# Designing an antibody Fv against a Coat F domain-containing protein

How does an antibody grip a surface with so few large hydrophobic side chains? The site on this Coat F domain-containing protein from Thermoanaerobacteraceae combines helices rich in glutamine and charged residues with a C-terminal loop. A binder has to replace the water around these polar groups with suitable partners while fitting over the small residues between them.

Target: MMVQIAISEMEKLQLRHHLGIEQVRAKKLAGYAEQVRDPALKNLLNQMNQVSQQHIGTLQSLLGQAGIPQSPATHF

Starting Fv: VH: QVQLKESGPGLVAPSQSLSITCTVSGFSITFRNVNWVRQPPEKGLEWLGMIQGERYTYYNSALKSRLSITKDNSKSQVFLKMNSLQTDDTARYYCAMDNAYLGMKYWGQGTLVTVSA VL: NIMMTQSPSSLAVSAGEKVTMSCKSSQSLLDDYDDDLLLAWYQQKPGQSPKLLIYWASRRASGVPDRFTGSGSGTDFTLTINSVQTEDLAVYYCHQDKGAPTFGGGTKLEIK

The two are predicted to dock like this:
């Protein structure tokens, strides 16, 4: 059984906005992890980046269930 | 630590299809972007497409009608299929993994595909 | 698509000399969400896979020597090698991922 969620136009905007925020977070965490030298901090930043990537996947799935066209990375 | 390795057919006849497997070790591909890039002999790099996260695919618009990228997260593998090969599709085919728009940090060694009658 | 134009197509220098090469994009590479420039530089030595040198126009990737410097803004970008070493023999590619990813045509660096 396929579940499609009916949501308001404001809720659609909120989901897309939060997707954008998570994508920037993932980018910044990856950049910070690349620059830091401390292995423990680098590992923590990479773990945080992985969590942010999971949130992106969840938001994309919710947008799909709501019938909203999904785009690739925020930049194309 | 992180390694990517492409496995492909080597020689393909014109008009046939190409299938290449990228196997990734040392890192989970579930929520990562894996790109395909090719390089004809003595020529430059050409981005072919990518698979983002679970299943979102994006393709070079000039090649989109001939390309399909899929993945199997449990096997840590990404697959490139290209249809209707011609001799100018002869190239070294790379898979590469980027890290959230920092560029492609991890590259395979590439696999040479020659399209010849 | 965003077009990437590199110049010169090739150049030859002596070890120890300073090298500058250009990359120009047909559109701004400024990220829509912050002030990062989505431009990378890759080094490809003969017979090797490309290696990421620079991301966000000016940040060196881990393990890249500090003689490699990236700079630029908007649509005009430069890779500089302050004192070329013999192992820097390679083709250098710029790359953008602001839109659908594209590479420049490359700049071949030879050491005399």
């Amino acid at each position: 059984m396929m579940v499609q969620i009916a949501i308001s136009e404001m809720e659609k905007l909120q989901l897309r906005h939060h997707l954008g925020i998570e994508q920037v977070r993932a980018k910044k965490l990856a950049g910070y992890a690349e620059q830091v030298r401390d292995p423990a901090l680098k590992n923590l930043l990479n773990q945080m980046n992985q969590v942010s990537q999971q949130h992106i996947g969840t938001l994309q799935s919710l947008l799909g269930q709501a019938g909203i066209p999904q785009s690739p990375a925020t930049h194309f | 630590q992180v390694q990517l390795k492409e496995s492909g057919p080597g020689l393909v006849a014109p008009s046939q299809s190409l299938s290449i497997t990228c196997t990734v070790s040392g890192f989970s591909i579930t929520f990562r972007n894996v790109n395909w890039v090719r390089q004809p002999p003595e020529k430059g790099l050409e981005w072919l497409g990518m698979i983002q996260g679970e299943r979102y695919t994006y393709y070079n618009s000039a090649l989109k009608s001939r390309l399909s990228i899929t993945k199997d997260n449990s096997k840590s593998q990404v697959f490139l299929k290209m249809n209707s090969l011609q001799t100018d599709d002869t190239a070294r085919y790379y898979c590469a993994m980027d890290n959230a728009y920092l560029g492609m940090k991890y590259w395979g060694q590439g696999t040479l595909v020659t399209v010849s009658a | 698509n965003i077009m990437m134009t590199q110049s010169p197509s090739s150049l030859a220098v002596s070890a120890g000399e300073k090298v500058t090469m250009s990359c120009k994009s047909s559109q701004s590479l400024l990220d829509d969400y912050d002030d990062d420039l989505l431009l990378a530089w890759y080094q490809q030595k003969p017979g090797q896979s490309p290696k990421l040198l620079i991301y966000w126009a000016s940040r060196r990737a881990s393990g890249v020597p500090d003689r490699f410097t990236g700079s630029g803004s908007g649509t005009d970008f430069t890779l500089t090698i302050n004192s070329v070493q013999t192992e820097d023999l390679a083709v250098y590619y710029c790359h953008q991922d602001k839109g659908a990813p594209t590479f420049g045509g490359g700049t071949k660096l030879e050491i005399k």

Every structure and binding effect described here comes from computation rather than experiment. Numbering is sequential along each chain and follows no antibody scheme. Binder residues are marked heavy or light, and all others belong to the target.

Initially, light Asp31, Asp34 and Asp36 surround target Lys27 and Lys28, heavy Lys105 pairs with Glu34, and heavy CDR-H2 reaches the C-terminal loop. Each mutant is built on the running best and compared with it.

## 1. CDR-H2 and the light framework

The first mutant combines heavy Q52Y with light Y55R, and predicted binding is reduced. Heavy Gln52 only grazes target Gln60, whereas light Tyr55 lies against Glu34 and hydrogen-bonds to Gln35 and the Gly31 backbone. Arginine may be a poor substitute for that ring and hydroxyl, but the mutant has no reliable pose to confirm this. The starting design stays.

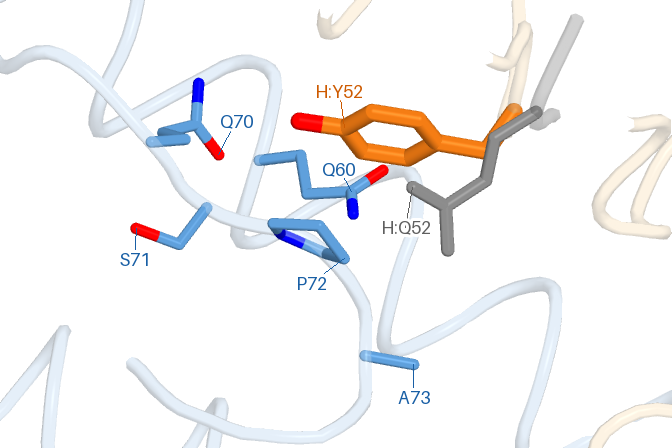
Heavy Q52Y near target Gln60, Gln70 and Pro72, with the old side chain gray, the new one orange and target residues blue. Here and below, any dashes link polar atoms that lie close in one sampled model; some don't hold up in repeat predictions, and the text doesn't count them.

## 2. CDR-L1 and CDR-L3

Light Y33L, G99A and P101S together leave predicted binding about unchanged. Light Leu33 keeps the tyrosine's contact with target Val24 and trades Gly20 and Thr74 for Phe76, perhaps an even hydrophobic exchange. Light Ala99 remains peripheral, and light Ser101 gives up the proline's contact with Phe76. These edits are not kept.

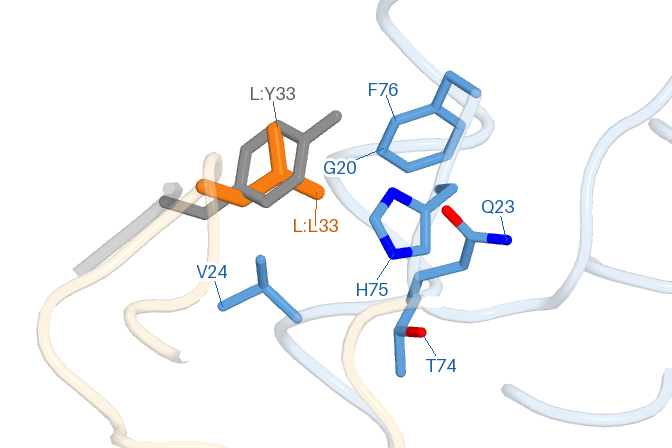
Light Y33L beside target Gly20, Val24, Thr74 and Phe76.

## 3. CDR-H2 and CDR-L3

Heavy Y58H with light D97R gives a predicted gain. The smaller heavy His58 retains target Phe76 but leaves Pro72. Light Asp97 had no stable partner, while arginine lies against Phe76 and hydrogen-bonds to its backbone. A positive group plausibly suits the chain's end better than an acid, though neither edit is tested alone. The pair becomes the running best.

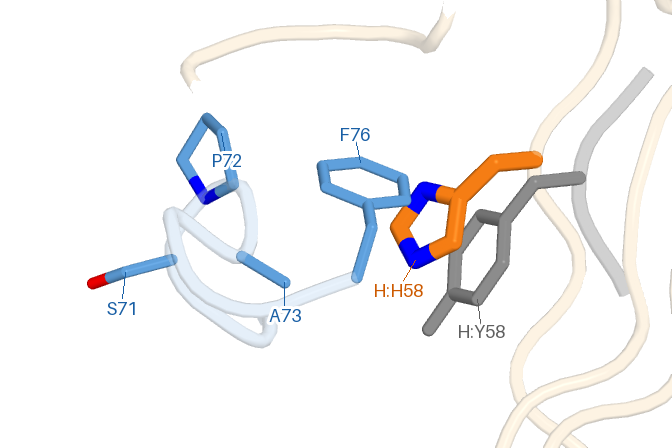
Heavy Y58H beside target Pro72 and Phe76.

## 4. CDR-H3, CDR-L1 and CDR-L2

With heavy D98Y, light Y33N and light S62K, the Fv is expected to be a weaker binder. Light Tyr33 covers target Gly20, Val24 and His75, a patch that a small amide may cover poorly. Light Ser62 hydrogen-bonds with Glu34, and heavy Asp98 just brushes Phe76. The new pose is too uncertain to locate the cause, and the mutant is dropped.

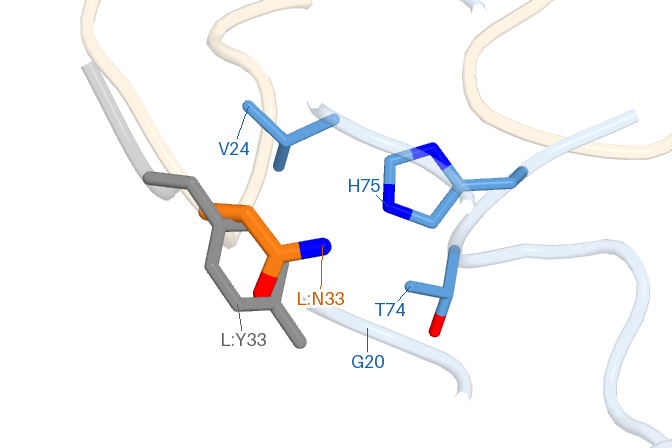
Light Y33N near target Gly20, Val24 and His75.

## 5. CDR-H3 and CDR-L1

Heavy N99T, heavy L102I and light D34G bring a predicted loss. Heavy Asn99 hydrogen-bonds to target Glu34, heavy Leu102 rests on Ala30 and Gly31, and light Asp34 bridges Lys27 and Lys28. Glycine removes that charge, and two beta-branched residues may strain CDR-H3, but there is no dependable model to check either idea. The running best stands.

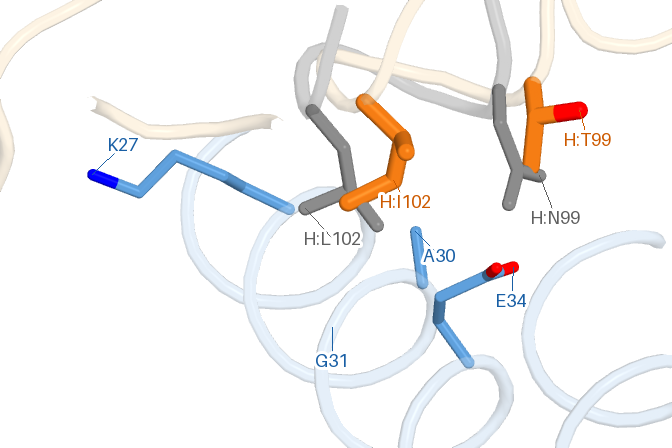
Heavy L102I and N99T near target Ala30, Gly31 and Glu34.

## 6. CDR-H3, CDR-L1 and the light framework

The combination of heavy A100P, light D36G and light Y55T is predicted to be severely damaging. It removes the carboxylate of light Asp36, which engages both target lysines, and the ring of light Tyr55. Proline also constrains the backbone where heavy Ala100 skims Ala26 and Gln53. Any of these could matter, as the complex is not modelled with confidence. None is retained.

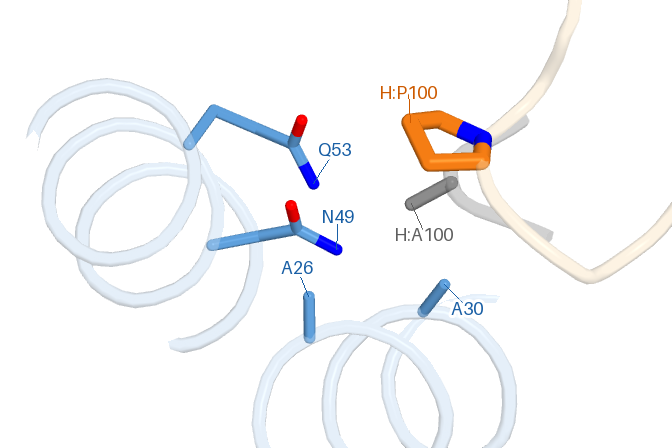
Heavy A100P near target Ala26, Ala30, Asn49 and Gln53.

## 7. CDR-H2 and CDR-H3

Predicted binding is improved by heavy G53N, R55M and Y101S. Heavy Asn53 adds a hydrogen bond to target Ser61. Heavy Met55 settles against Met2, Ser61 and Gly64, an uncharged patch that the arginine hardly reached, and its backbone bonds to Gln70.

Heavy Ser101 touches only Thr74, abandoning the tyrosine's broad contact from Gln23 to Phe76. The CDR-H2 contacts may outweigh this, or the smaller residue may ease crowding. All three edits carry forward.

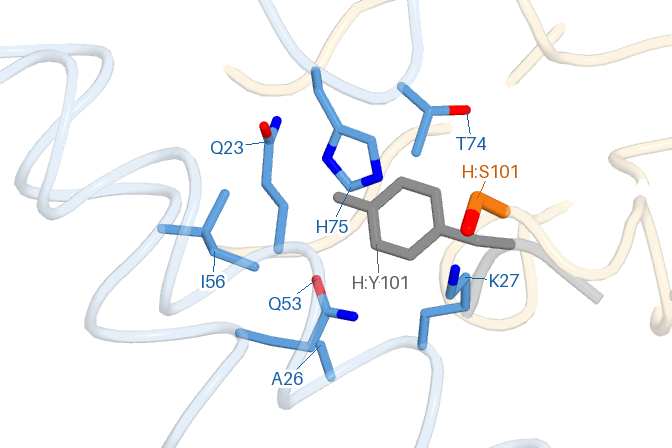
Heavy Y101S among target Gln23, Ala26, Lys27, Ile56, Thr74 and His75.

## 8. CDR-H1, CDR-L1 and CDR-L3

A large predicted loss follows heavy F31Y, light D36R and light P101G. Heavy Phe31 lies on target Gln53 and Gln54, while light Pro101 has no lasting contact by this stage. Replacing light Asp36 with a positive charge beside Lys27 and Lys28 is the likeliest problem, although no trustworthy pose emerges. The mutant is discarded.

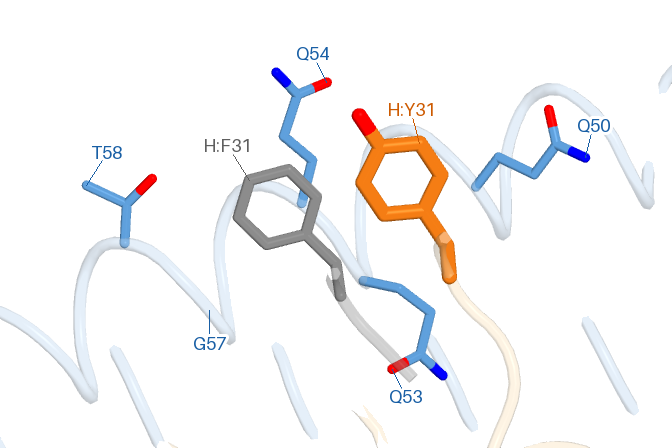
Heavy F31Y near target Gln50, Gln53 and Gln54.

## 9. CDR-H1 and CDR-L2

The mutant carrying heavy F27I, light R59K and light S62W is expected to be a stronger binder. Light Trp62 keeps the backbone hydrogen bond to target Glu34 and spreads its ring over Glu34, Val36, Arg37 and Lys42. Heavy Ile27 loses the phenylalanine's contact with Gln50, and light Lys59 stays marginal to Gln35. The added ring surface may help, but its effect is not isolated. This is the new running best.

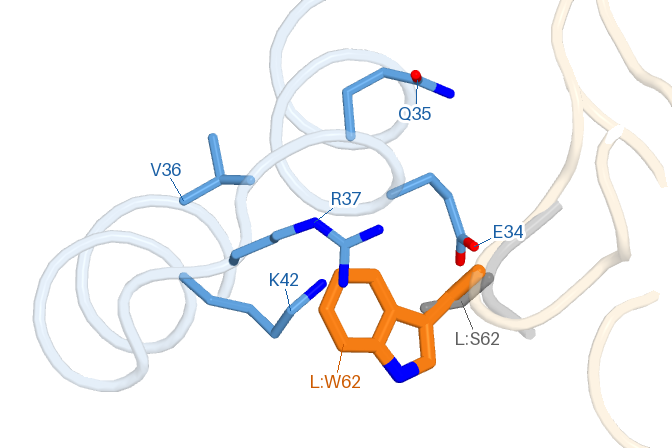
Light S62W beside target Glu34, Val36, Arg37 and Lys42.

## 10. CDR-H2 and CDR-H3

Heavy N53Y and A100Y sharply reduce predicted binding. Heavy Tyr53 exchanges a hydrogen bond to the target Gly57 backbone for packing on Gln54 and Gly57. Heavy Tyr100 only skims several residues where alanine sat against Ala26. Heavy Met55 also leaves its patch, suggesting that the extra bulk displaces the loops. Both edits are set aside.

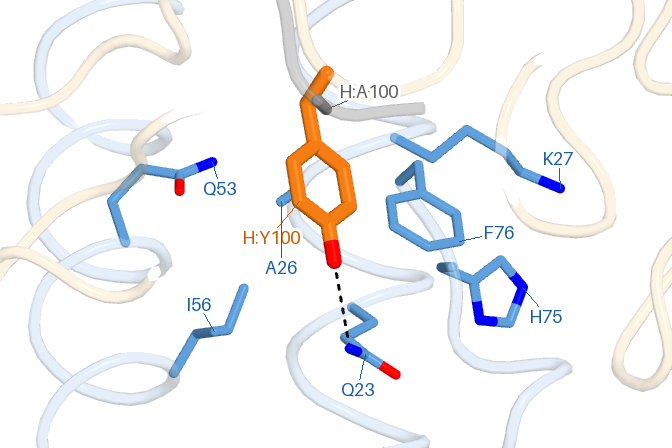
Heavy A100Y near target Ala26, Lys27, Gln53 and Phe76.

## 11. CDR-H2 and CDR-L2

Pairing heavy Q52R with light K59R is predicted to be advantageous. Where glutamine made only glancing contacts, heavy Arg52 hydrogen-bonds to target Gln53 and Gln60 and lies along Ile56. Its length and multiple donors suit these amides. Heavy Arg32 also gains contact with Gln53. The restored light Arg59 remains peripheral, so the heavy edit is the more plausible source. Both are adopted.

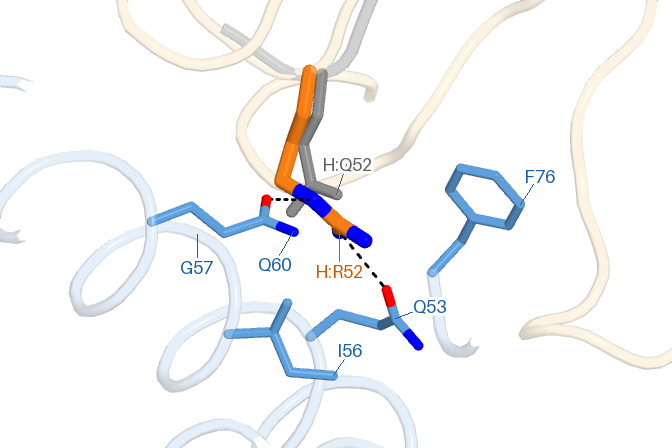
Heavy Q52R beside target Gln53, Ile56 and Gln60.

## 12. CDR-H2 and CDR-L1

Predicted binding falls steeply with heavy M50I, light Y33L and light D36E. Heavy Ile50 loses the methionine's hold on target Pro72 and Phe76. Light Glu36 keeps the salt bridge to Lys28 but loses the one to Lys27, so charge alone may be insufficient. Light Leu33 still covers Val24 and His75 and appeared in the tolerated second mutant, making it a less likely cause. The running best is retained.

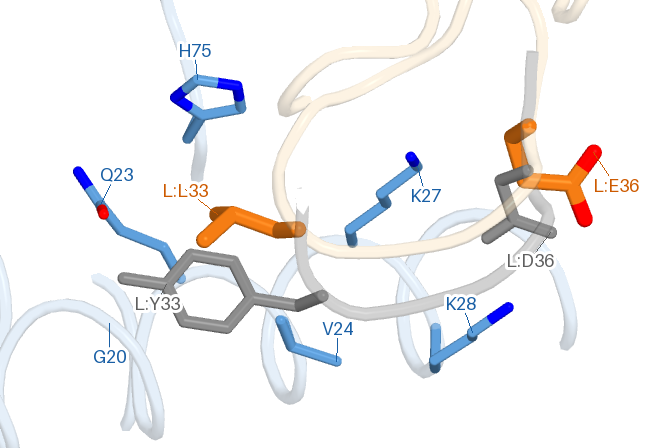
Light Y33L and D36E beside target Val24, Lys27, Lys28 and His75.

## 13. CDR-H3

Heavy L102K with K105R is expected to give a much weaker binder. Heavy Lys102 forms a salt bridge to target Glu34 but keeps only Ala30 of the leucine's contacts with Lys27, Ala30 and Gly31. Heavy Arg105 loses the bridge that lysine made to Glu34. The ion pair thus moves, apparently at the cost of nonpolar packing, and the edits are rejected.

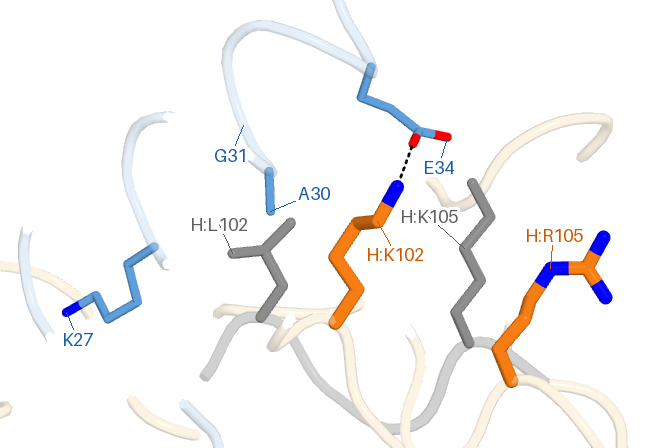
Heavy L102K and K105R near target Lys27, Ala30, Gly31 and Glu34.

## 14. CDR-H2 and CDR-H3

For heavy M50L and D98I, the predicted loss is large. Heavy Leu50 scarcely reaches target Pro72 and leaves Phe76, while heavy Ile98 touches Thr74 where aspartate touched Phe76. As with isoleucine at heavy position 50, a branched chain seems to lack methionine's reach, though removing the aspartate could also matter. Neither edit is kept.

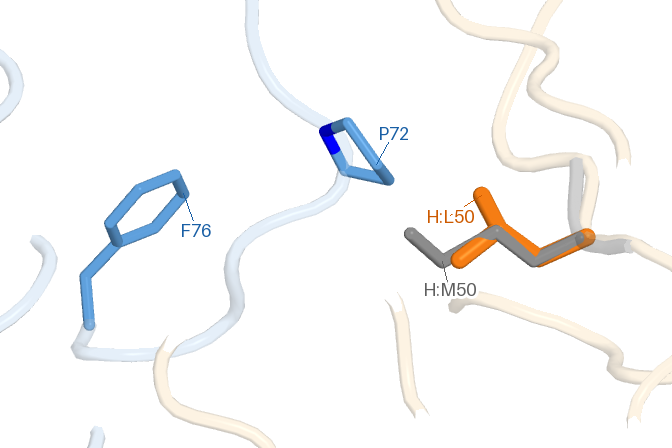
Heavy M50L beside target Pro72 and Phe76.

## 15. CDR-H2 and CDR-L3

Heavy N53D, heavy H58Y and light A100L are predicted to be strongly damaging together. Heavy Asp53 loses the hydrogen bond to the target Gly57 backbone, as expected if asparagine acts as its donor. Heavy Tyr58 keeps Pro72 but loses Ser71, and light Leu100 touches only Pro72, as alanine did. The running best is unchanged.

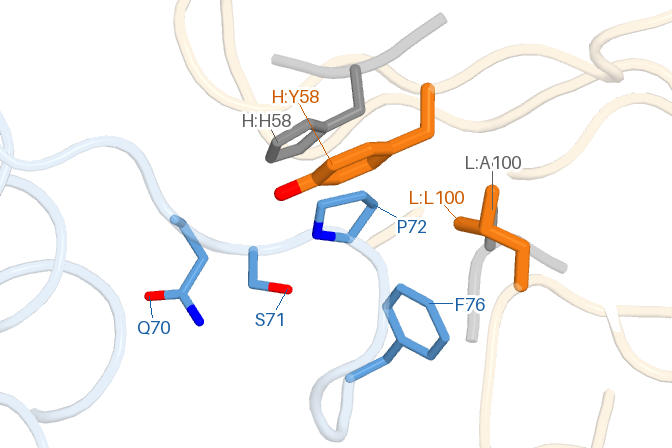
Heavy H58Y and light A100L near target Ser71 and Pro72.

## 16. CDR-H2, CDR-H3 and CDR-L3

With heavy Y56H, heavy L102Y and light P101T, predicted binding is greatly reduced. The shorter heavy His56 keeps target Gln60 but loses Gln70 and the hydrogen bond to the Ser71 backbone. Heavy Tyr102 retains only Ala30. Light Thr101 gains contact with Phe76, which seems too little to compensate. This mutant goes no further.

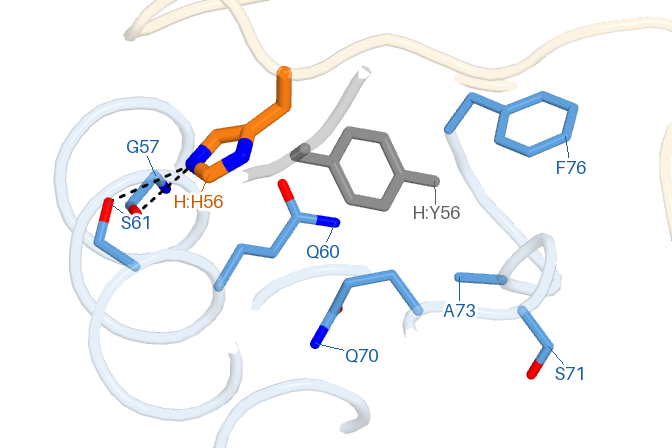
Heavy Y56H near target Gln60, Gln70 and Ser71.

## 17. CDR-H3, CDR-L1 and the light framework

The edits heavy N99A, light D31E and light Y55F produce a predicted loss. Heavy Ala99 cannot hydrogen-bond to target Glu34. Light Phe55 keeps the ring packing but lacks the hydroxyl's bonds to Gly31 and Gln35. Since light Glu31 preserves the polar links to Lys27 and His75, the missing hydrogen bonds are the likelier explanation. The set is not adopted.

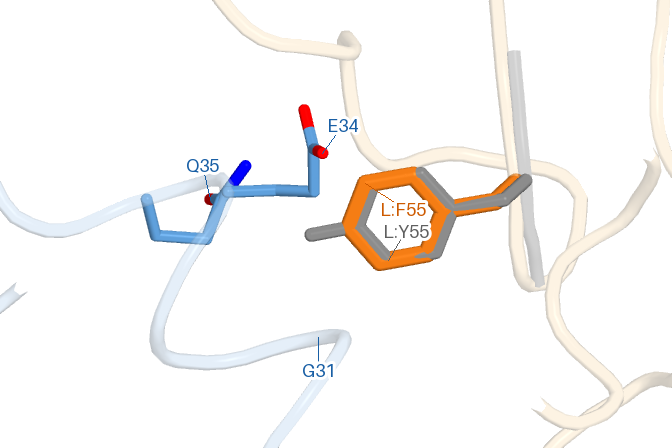
Light Y55F beside target Gly31, Glu34 and Gln35.

## 18. CDR-H1 and CDR-L2

Heavy N33I, heavy V34I and light W62S improve predicted binding. Neither isoleucine contacts the target steadily, and the contact of heavy Asn33 with Phe76 disappears. Light Ser62 sheds the tryptophan's packing but keeps the backbone bond to Glu34, so the ring appears dispensable. Heavy Asn53 regains its bond to Ser61, but the contacts do not otherwise explain the result. All three edits are kept.

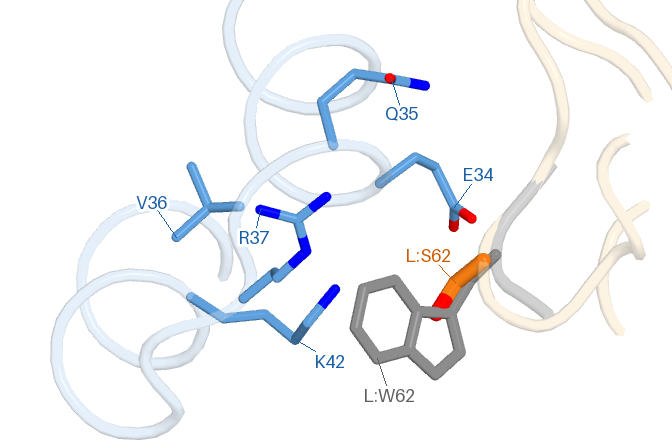
Light W62S beside target Glu34, Arg37 and Lys42.

## What the target wants from a binder

Mutant 18 is the best design overall, with a confidently modelled interface and much stronger predicted binding than the start. It carries heavy F27I, N33I, V34I, Q52R, G53N, R55M, Y58H and Y101S, plus light D97R.

Final Fv: VH: QVQLKESGPGLVAPSQSLSITCTVSGISITFRIINWVRQPPEKGLEWLGMIRNEMYTHYNSALKSRLSITKDNSKSQVFLKMNSLQTDDTARYYCAMDNASLGMKYWGQGTLVTVSA VL: NIMMTQSPSSLAVSAGEKVTMSCKSSQSLLDDYDDDLLLAWYQQKPGQSPKLLIYWASRRASGVPDRFTGSGSGTDFTLTINSVQTEDLAVYYCHQRKGAPTFGGGTKLEIK

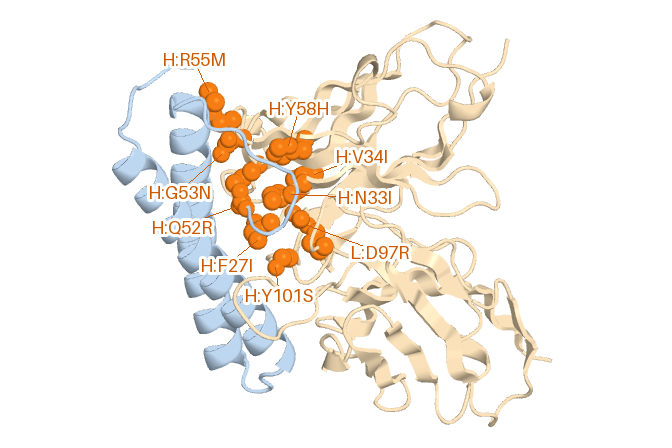
The final complex, with the target pale blue, the binder pale orange and side chains that differ from the start as orange spheres.

Most edits come in groups, so preferences at single positions are inferences. Around target Lys27 and Lys28, the predictions favor acids at light Asp31, Asp34 and Asp36, with light Trp56 packed alongside. Near Gly31, Glu34 and Gln35, they favor the ring and hydroxyl of light Tyr55, the amide of heavy Asn99 and the charge of heavy Lys105. Nonpolar heavy Ala100 and Leu102 fit the small residues on that helix, and light Tyr33 covers Val24.

From target Gln53 to Gly64, the preferred partners are hydrogen-bond donors at heavy Arg52 and Asn53, flanked by hydrophobic heavy Phe31 and Met55. The C-terminal loop is held by flexible heavy Met50, the rings of heavy Tyr56 and His58, and the long, basic light Arg97.

The predictions argue against removing or reversing the CDR-L1 charges, branching at heavy position 50, adding bulk at heavy position 100, or replacing heavy Leu102 or light Tyr55. They favor well-placed polar partners and a close fit over simply adding contact surface.